# A helical minibinder against a DUF2383 domain-containing protein

The target was a DUF2383 domain-containing protein. Its site was a largely helical surface on which alanines and a leucine lay among lysines and acidic residues.

Target sequence: METNREIISDLKGLVNIVNDGKEGYATASEATDSGELKTVFLKYAAQRADFADELKEHIAQHGGDSDNQEGGILGALHRTWIDIKQALNSKEDAAILSAIETGEKAAIEKYDKVLENYGSHLDHIVLLQRQRTGILEALKEIETYHLRLVR

The binder was a 70-residue miniprotein that faced the site with two helices and their connecting loop.

Starting sequence: SSSEEERRRRLRRQLREVEEEMRRLEKRLLRLILKGSKKTPEEREEHRRLLAEYMAAEAERRFLQALLSQ

In silico complex, binder last:
Amino acid sequence: METNREIISDLKGLVNIVNDGKEGYATASEATDSGELKTVFLKYAAQRADFADELKEHIAQHGGDSDNQEGGILGALHRTWIDIKQALNSKEDAAILSAIETGEKAAIEKYDKVLENYGSHLDHIVLLQRQRTGILEALKEIETYHLRLVR
Amino acid sequence: SSSEEERRRRLRRQLREVEEEMRRLEKRLLRLILKGSKKTPEEREEHRRLLAEYMAAEAERRFLQALLSQ
């Protein structure tokens, strides 16, 4: 069984992941010239900001330190955010969408890892499964737009 | 022909106005989205309202562009 400290540490890791996604989607929204894609990216940037707030509140409710406000800066630079920033130089929507897909798949894997470890704590499971479902739905929508571009 | 030109000029003006509104909405949205601190209940509601307004404006922009393509 994982200790409360280990659970909180893993949840802080998820805060970093969703903050990376928030910043990635916000960057993507500024990079694309497609009004339709910009709208989708803004929607999912907003979703990730909400997810981060929910996770921080959950951590605080379980005795965790809420100083993870820095969590997405130094200790949470993610390969996905770097890839999205590189795609901005090309201004190619297909490259932006591909980078987002990579990041979303990595986020889902991280959620699955945490969920695997804490199956006996209902509060964690309900929150994380709902957020994971939202990320999966975002990934499917992004994949749909990507397929439209490459066909 | 001059009636068609007047119609297209009106549609282009409407498109510019919608695009200007979308830029203002985007700026406000990104400020709330990228806020480092937790949003208040009022800020969360404003965030959702602005997103809904932006999505509606995008649909209108696409409609106007479709009319101009005819």

All structures and outcomes described here were predicted by computer, and none was measured. Each mutant was made from, and compared with, the best design up to that point, called the reference.

## The loop and its flanking helices

The first mutant combined lysine 39 to glutamate, in the loop, with glutamate 58 to isoleucine, in helix 2. Predicted affinity decreased sharply. Binder Lys39 had formed a salt bridge with target Asp53, while Glu58 had rested on target Gly35 and hydrogen-bonded to the backbone of Glu36. The mutant could not be placed reliably on the target. Charge reversal or the lost hydrogen bond could have been responsible.

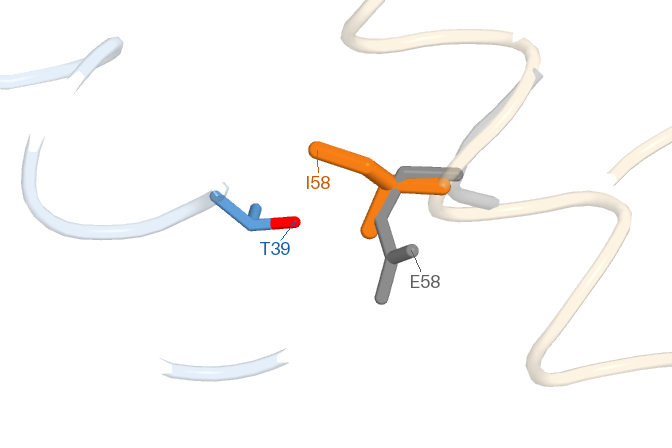
Glutamate 58 to isoleucine near target Thr39, with the old binder overlaid on the new pose, the old side chain gray, the new one orange and target residues blue. These views use one predicted model apiece and draw its polar contacts as dashes; only those that persist from model to model count as bonds in the text.

Changing leucine 34 to phenylalanine, in helix 1, gave a much lower predicted affinity. The leucine had lain against target Ala26, and no dependable binding mode emerged with phenylalanine, perhaps because the ring needed more room.

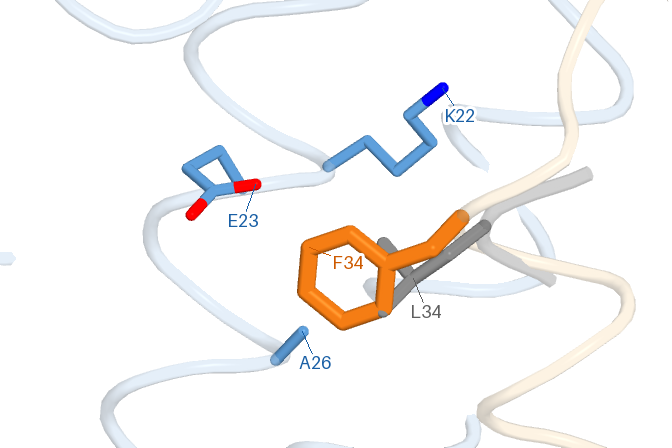
Leucine 34 to phenylalanine, with target Lys22, Glu23 and Ala26.

Leucine 34 to alanine was paired with glutamate 58 to asparagine. Predicted affinity increased, and this mutant became the reference. Ala34 only grazed target Lys22, while Asn58 hydrogen-bonded to target Glu36 and Thr39 and packed against the latter. Elsewhere, the backbone of binder Ile33 gained a hydrogen bond to target Lys22, Ser37 gained one to target Lys56, and Arg61 settled on target Gly35. Binder Ile33 left target Ala46, and Lys39 lost its bridge to target Asp53. A neutral amide plausibly suited the acidic neighborhood of Glu36, and the smaller alanine may have let helix 1 reseat, but neither replacement was tested alone.

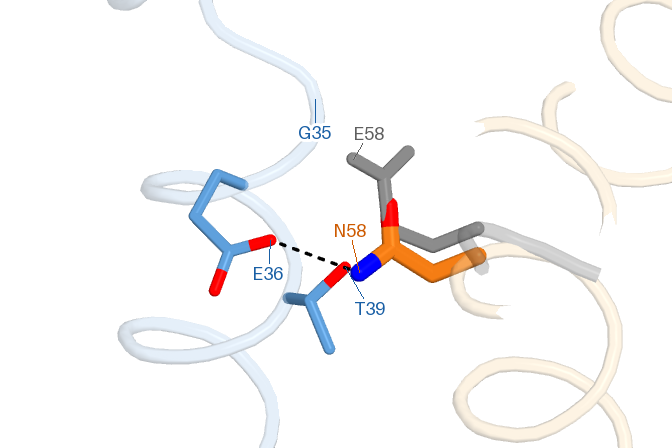
Glutamate 58 to asparagine, with target Gly35, Glu36 and Thr39.

## The center of the interface and the edge near target Asp53

With methionine 22 to histidine in helix 1 and leucine 51 to valine in helix 2, predicted affinity was far lower. His22 hydrogen-bonded to target Thr39, which methionine had hardly reached. Val51, however, gave up leucine's packing on target Lys43 and merely brushed Ala46. Binder Arg44 and Met55 gained packing on target Asp53 and Thr39, respectively, but Glu26 lost its salt bridge to target Lys38 and Leu30 left target Ala26. The shorter valine may have unsettled the helices, although the histidine could also have contributed.

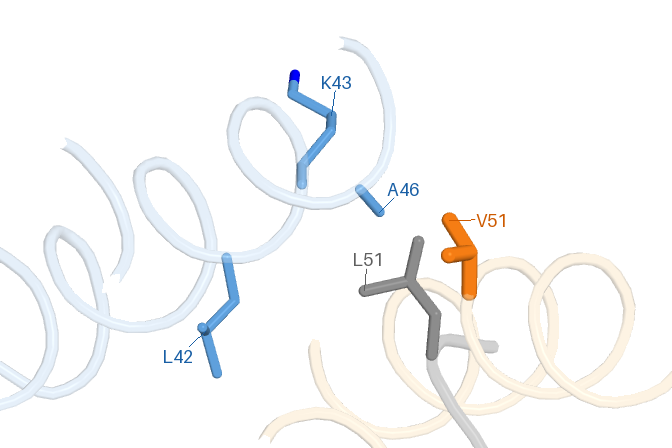
Leucine 51 to valine, with target Leu42, Lys43 and Ala46.

Arginine 44 to lysine, in helix 2, increased predicted affinity and was carried forward. The arginine had made only glancing contact with target Asp53, whereas the lysine formed a salt bridge with it. Both side chains are positive, so the gain probably came from better placement of the charge.

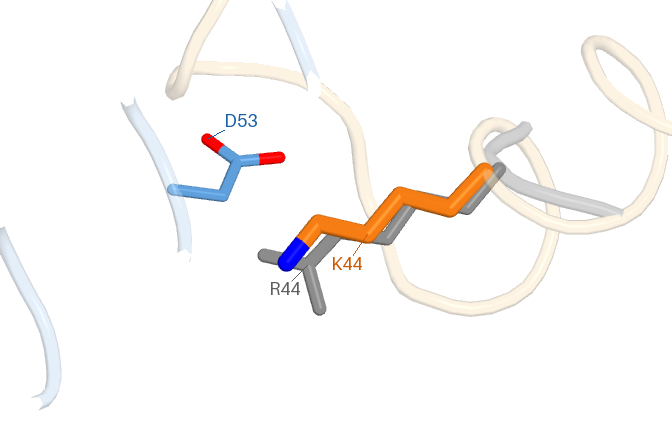
Arginine 44 to lysine, with target Asp53.

Leucine 51 to asparagine brought a large decrease in predicted affinity. The leucine had packed against target Lys43, and the mutant yielded no trustworthy complex. A lysine offers a hydrocarbon stem as well as a charged tip, and leucine probably covered that stem better than either the polar asparagine or the shorter valine.

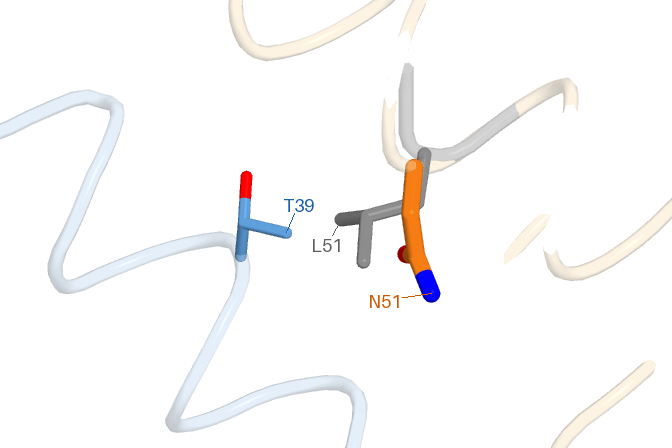
Leucine 51 to asparagine near target Thr39, with the old binder overlaid on the new pose.

Leucine 30 to isoleucine, in helix 1, left predicted affinity essentially unchanged, and the reference kept its leucine. Isoleucine preserved the packing on target Ala26 and Glu30 but not on Leu42. That last contact appeared dispensable when a similarly sized hydrophobic residue held the position.

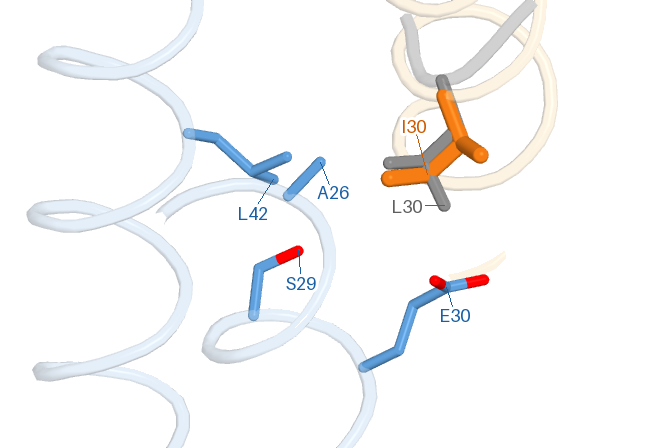
Leucine 30 to isoleucine, with target Ala26, Ser29, Glu30 and Leu42.

## The target's acidic patches

The loop replacement lysine 39 to arginine gave a higher predicted affinity and entered the reference. By this stage binder Lys39 had only skimmed target Ala49. Arginine formed salt bridges with target Asp50 and Asp53, presumably because its long side chain and broad guanidinium group could span carboxylates on neighboring helical turns.

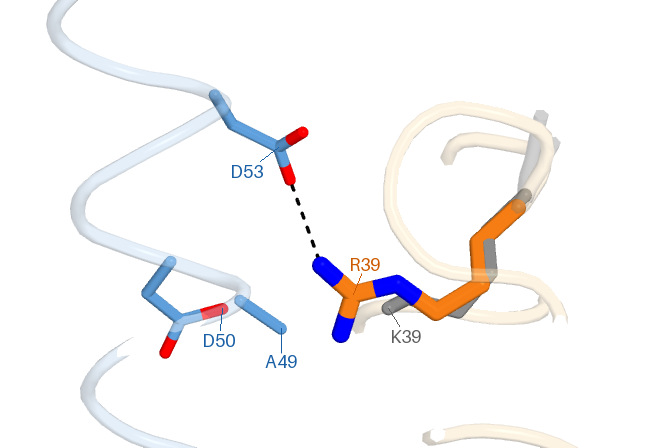
Lysine 39 to arginine, with target Ala49, Asp50 and Asp53.

At the same position, arginine 39 to tyrosine lowered predicted affinity greatly. An uncharged ring could not reproduce the salt bridges to target Asp50 and Asp53, and the binder's placement became uncertain. Together with the earlier glutamate mutant, this suggested a preference for positive charge here.

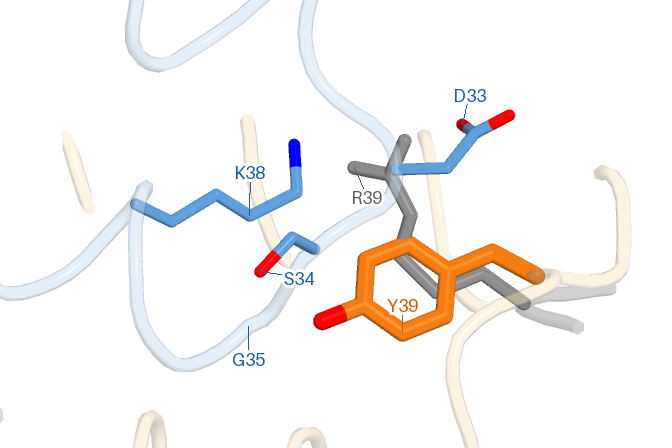
Arginine 39 to tyrosine near target Asp33, Ser34, Gly35 and Lys38, with the old binder overlaid on the new pose.

After the change of asparagine 58 to lysine, predicted affinity was much lower. In the reference, the asparagine had hydrogen-bonded to target Glu36 and lain against Thr39. Although lysine's charge complemented that glutamate, no convincing complex formed. The position may have required a compact polar group more than an opposite charge.

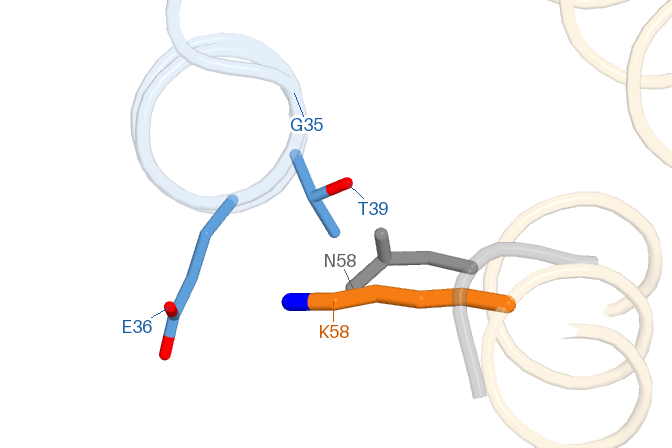
Asparagine 58 to lysine, with target Gly35, Glu36 and Thr39.

## The hydrophobic faces of the helices

Isoleucine 33 to tryptophan, in helix 1, caused predicted affinity to decrease steeply. The isoleucine had nestled against target Lys22 and Ala45, with its backbone hydrogen-bonded to Lys22. The mutant had no well-defined binding mode, and the bulky indole was probably too large for such a close approach.

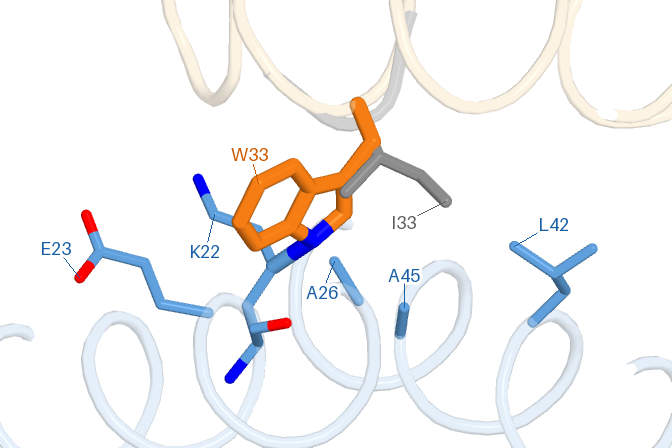
Isoleucine 33 to tryptophan, with target Lys22, Glu23, Ala26, Leu42 and Ala45.

For tyrosine 54 to aspartate, in helix 2, predicted affinity was lower. The ring had covered target Thr39 and Leu42. Aspartate instead hydrogen-bonded to Thr39, and binder Glu26 lost its salt bridge to target Lys38. The new polar contact apparently did not repay these losses.

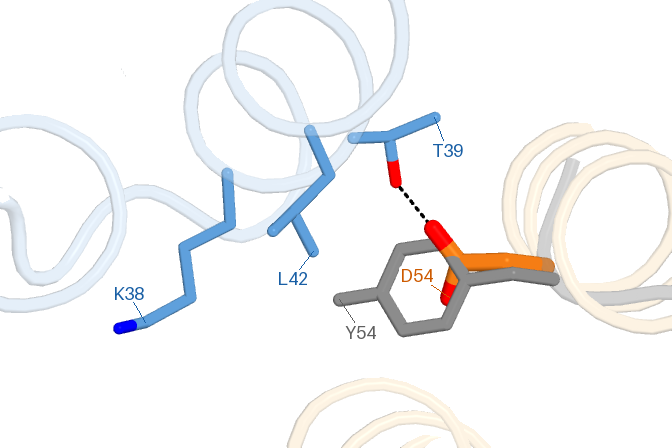
Tyrosine 54 to aspartate, with target Lys38, Thr39 and Leu42.

The mutant carrying isoleucine 33 to arginine had a far lower predicted affinity. No reliable arrangement replaced the isoleucine's fit against target Lys22 and Ala45. Like tryptophan, arginine may have been too large, and it would also have brought positive charge toward Lys22.

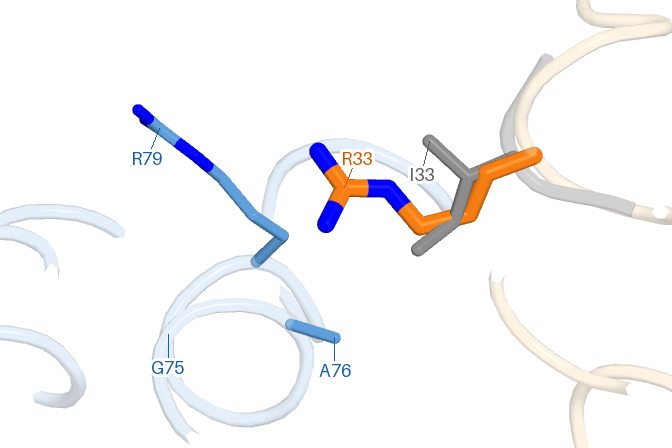
Isoleucine 33 to arginine near target Gly75, Ala76 and Arg79, with the old binder overlaid on the new pose.

## Around target Lys38 and Leu42

Glutamate 26 to arginine and lysine 35 to glycine were introduced together in helix 1. Predicted affinity decreased markedly. Glu26 had formed a salt bridge with target Lys38, whereas Arg26 put a like charge beside it while packing on target Leu42. Lys35 had made no lasting target contact, and Gly35 formed a backbone hydrogen bond to target Lys22.

Binder Leu29 and Ile33 also gained packing on target Leu42 and Ala49, respectively. The backbone of binder Gly36 hydrogen-bonded to target Lys56, but Ser37 lost its hold on that lysine, and Met55 left target Lys43. Either charge repulsion or the rearranged loop could have explained the result.

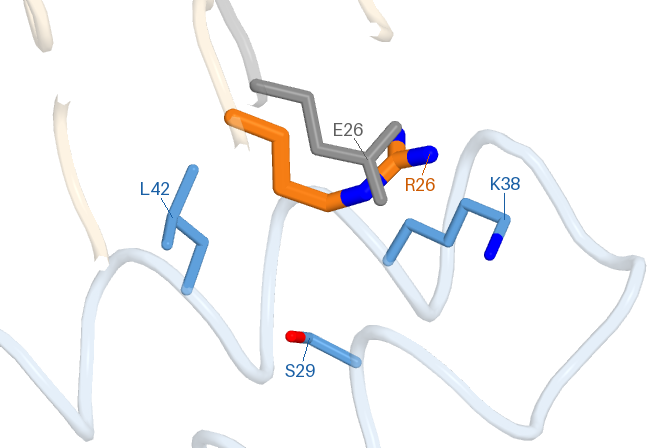
Glutamate 26 to arginine, with target Ser29, Lys38 and Leu42.

Tyrosine 54 to methionine made little difference to predicted affinity and was not retained. Methionine kept the packing on target Thr39 but not on Leu42, and binder Met55 left target Lys43. In apparent compensation, binder Leu29 reached target Leu42, Met22 met target Gly35, and Glu26 hydrogen-bonded to target Ser29. Set beside the aspartate mutant, this suggested that position 54 needed nonpolar bulk more than an aromatic ring.

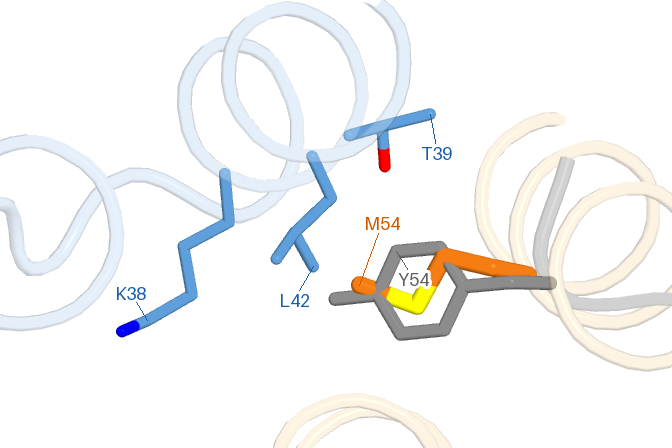
Tyrosine 54 to methionine, with target Lys38, Thr39 and Leu42.

## The helix ends beside the loop

Lysine 44 to histidine resulted in a much lower predicted affinity. Histidine hydrogen-bonded to target Asp53 and packed against it, but the salt bridge was gone. Binder Ile33 gained contact with target Ala46, while Asn58 lost its hydrogen bond to target Glu36. A mostly neutral imidazole seemed a poor substitute for lysine's charge.

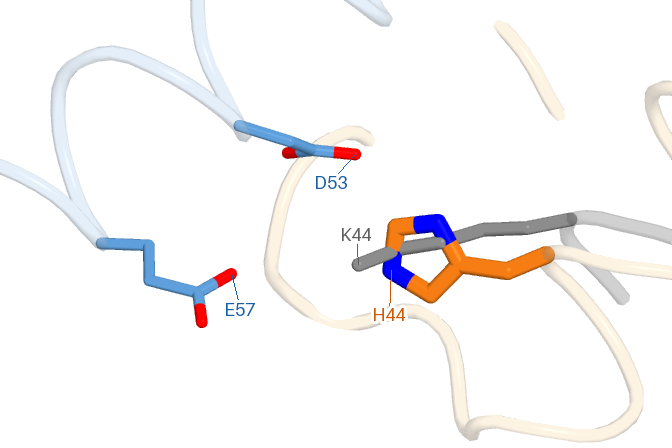
Lysine 44 to histidine, with target Asp53 and Glu57.

When lysine 35 to glycine was tested alone, predicted affinity decreased sharply. Although the lysine had no stable partner on the target, its removal again cost binder Ser37 its hydrogen bond and packing with target Lys56. The new backbone hydrogen bond from Gly35 to target Lys22 did not compensate. Glycine favors helices poorly and may have loosened the entry into the loop. Because this replacement sufficed for a large loss, the earlier double mutant did not establish the cost of Arg26.

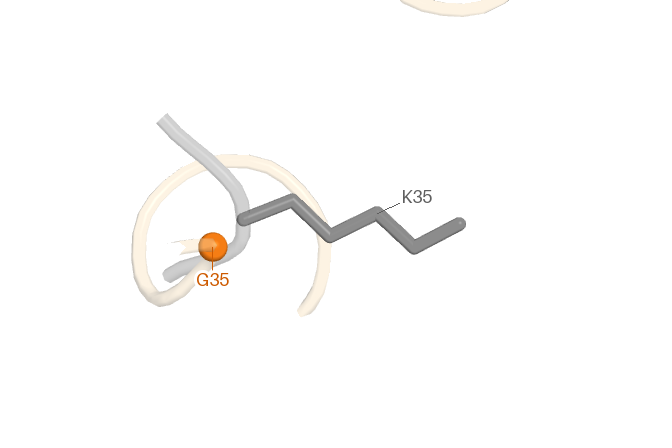
Lysine 35 to glycine, with no target residue close enough to be drawn.

Combining leucine 29 to tryptophan with isoleucine 33 to glutamine, both in helix 1, made predicted affinity far lower. Leu29 had scarcely reached target Leu42, whereas Ile33 had sat against target Lys22 and Ala45. The mutant could not be positioned with confidence. The loss agreed with the other replacements of Ile33, though the tryptophan's share remained unknown.

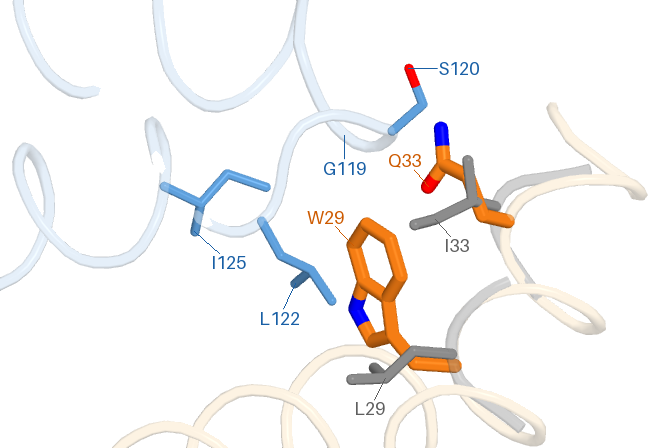
Isoleucine 33 to glutamine and leucine 29 to tryptophan near target Gly119, Ser120, Leu122 and Ile125, with the old binder overlaid on the new pose.

Lysine 44 to leucine decreased predicted affinity greatly. Leucine barely met target Asp53, lysine's salt-bridge partner, although binder Ile33 gained packing on target Ala46. Of the side chains examined at position 44, only lysine formed that bridge, which probably explained its advantage.

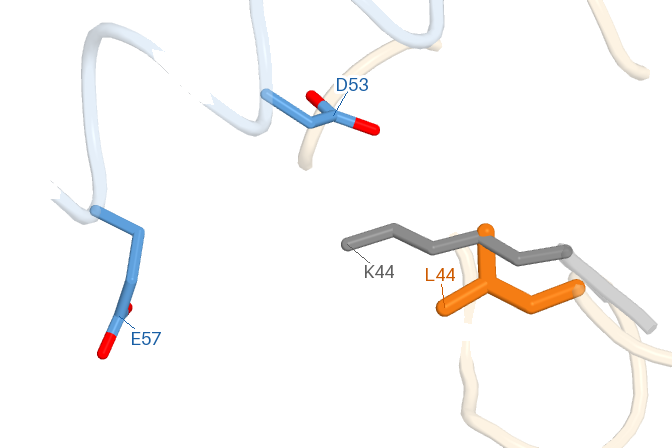
Lysine 44 to leucine, with target Asp53 and Glu57.

## The whole interface

The best design carried leucine 34 to alanine, glutamate 58 to asparagine, arginine 44 to lysine and lysine 39 to arginine. Its predicted affinity was far higher than that of the starting design, and its interface was modelled with confidence.

Final sequence: SSSEEERRRRLRRQLREVEEEMRRLEKRLLRLIAKGSKRTPEEKEEHRRLLAEYMAANAERRFLQALLSQ

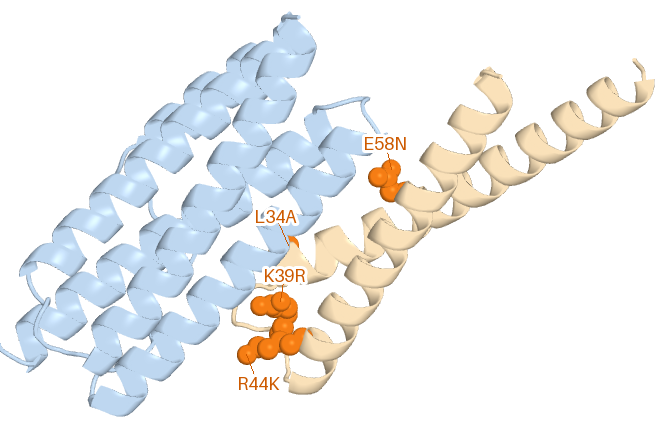
The final complex, with the target pale blue, the binder pale orange and the side chains that differ from the start as orange spheres.

The predictions favored a nonpolar center bordered by well-placed charges. In the center, they favored isoleucine at binder position 33 against target Lys22 and Ala45, and leucine at 51 against target Lys43. Position 30 accepted leucine or isoleucine over target Ala26, and position 54 accepted tyrosine or methionine over target Thr39.

At the edges, they favored arginine at binder position 39 for target Asp50 and Asp53, and lysine at 44 for Asp53. A small alanine at 34 and a compact, neutral asparagine at 58 were favored as a pair. The preferred interface also held salt bridges from binder Glu26 to target Lys38 and from binder Arg61 and Arg62 to target Glu36, along with the hydrogen bond from binder Ser37 to target Lys56.

In the binder, the predictions argued against bulky rings at 33 or 34, polar residues at 33 or 51, aspartate at 54, lysine at 58, and loss of positive charge at 39 or 44. They also disfavored glycine at 35, where a residue with no steady target contact appeared to support the neighboring loop.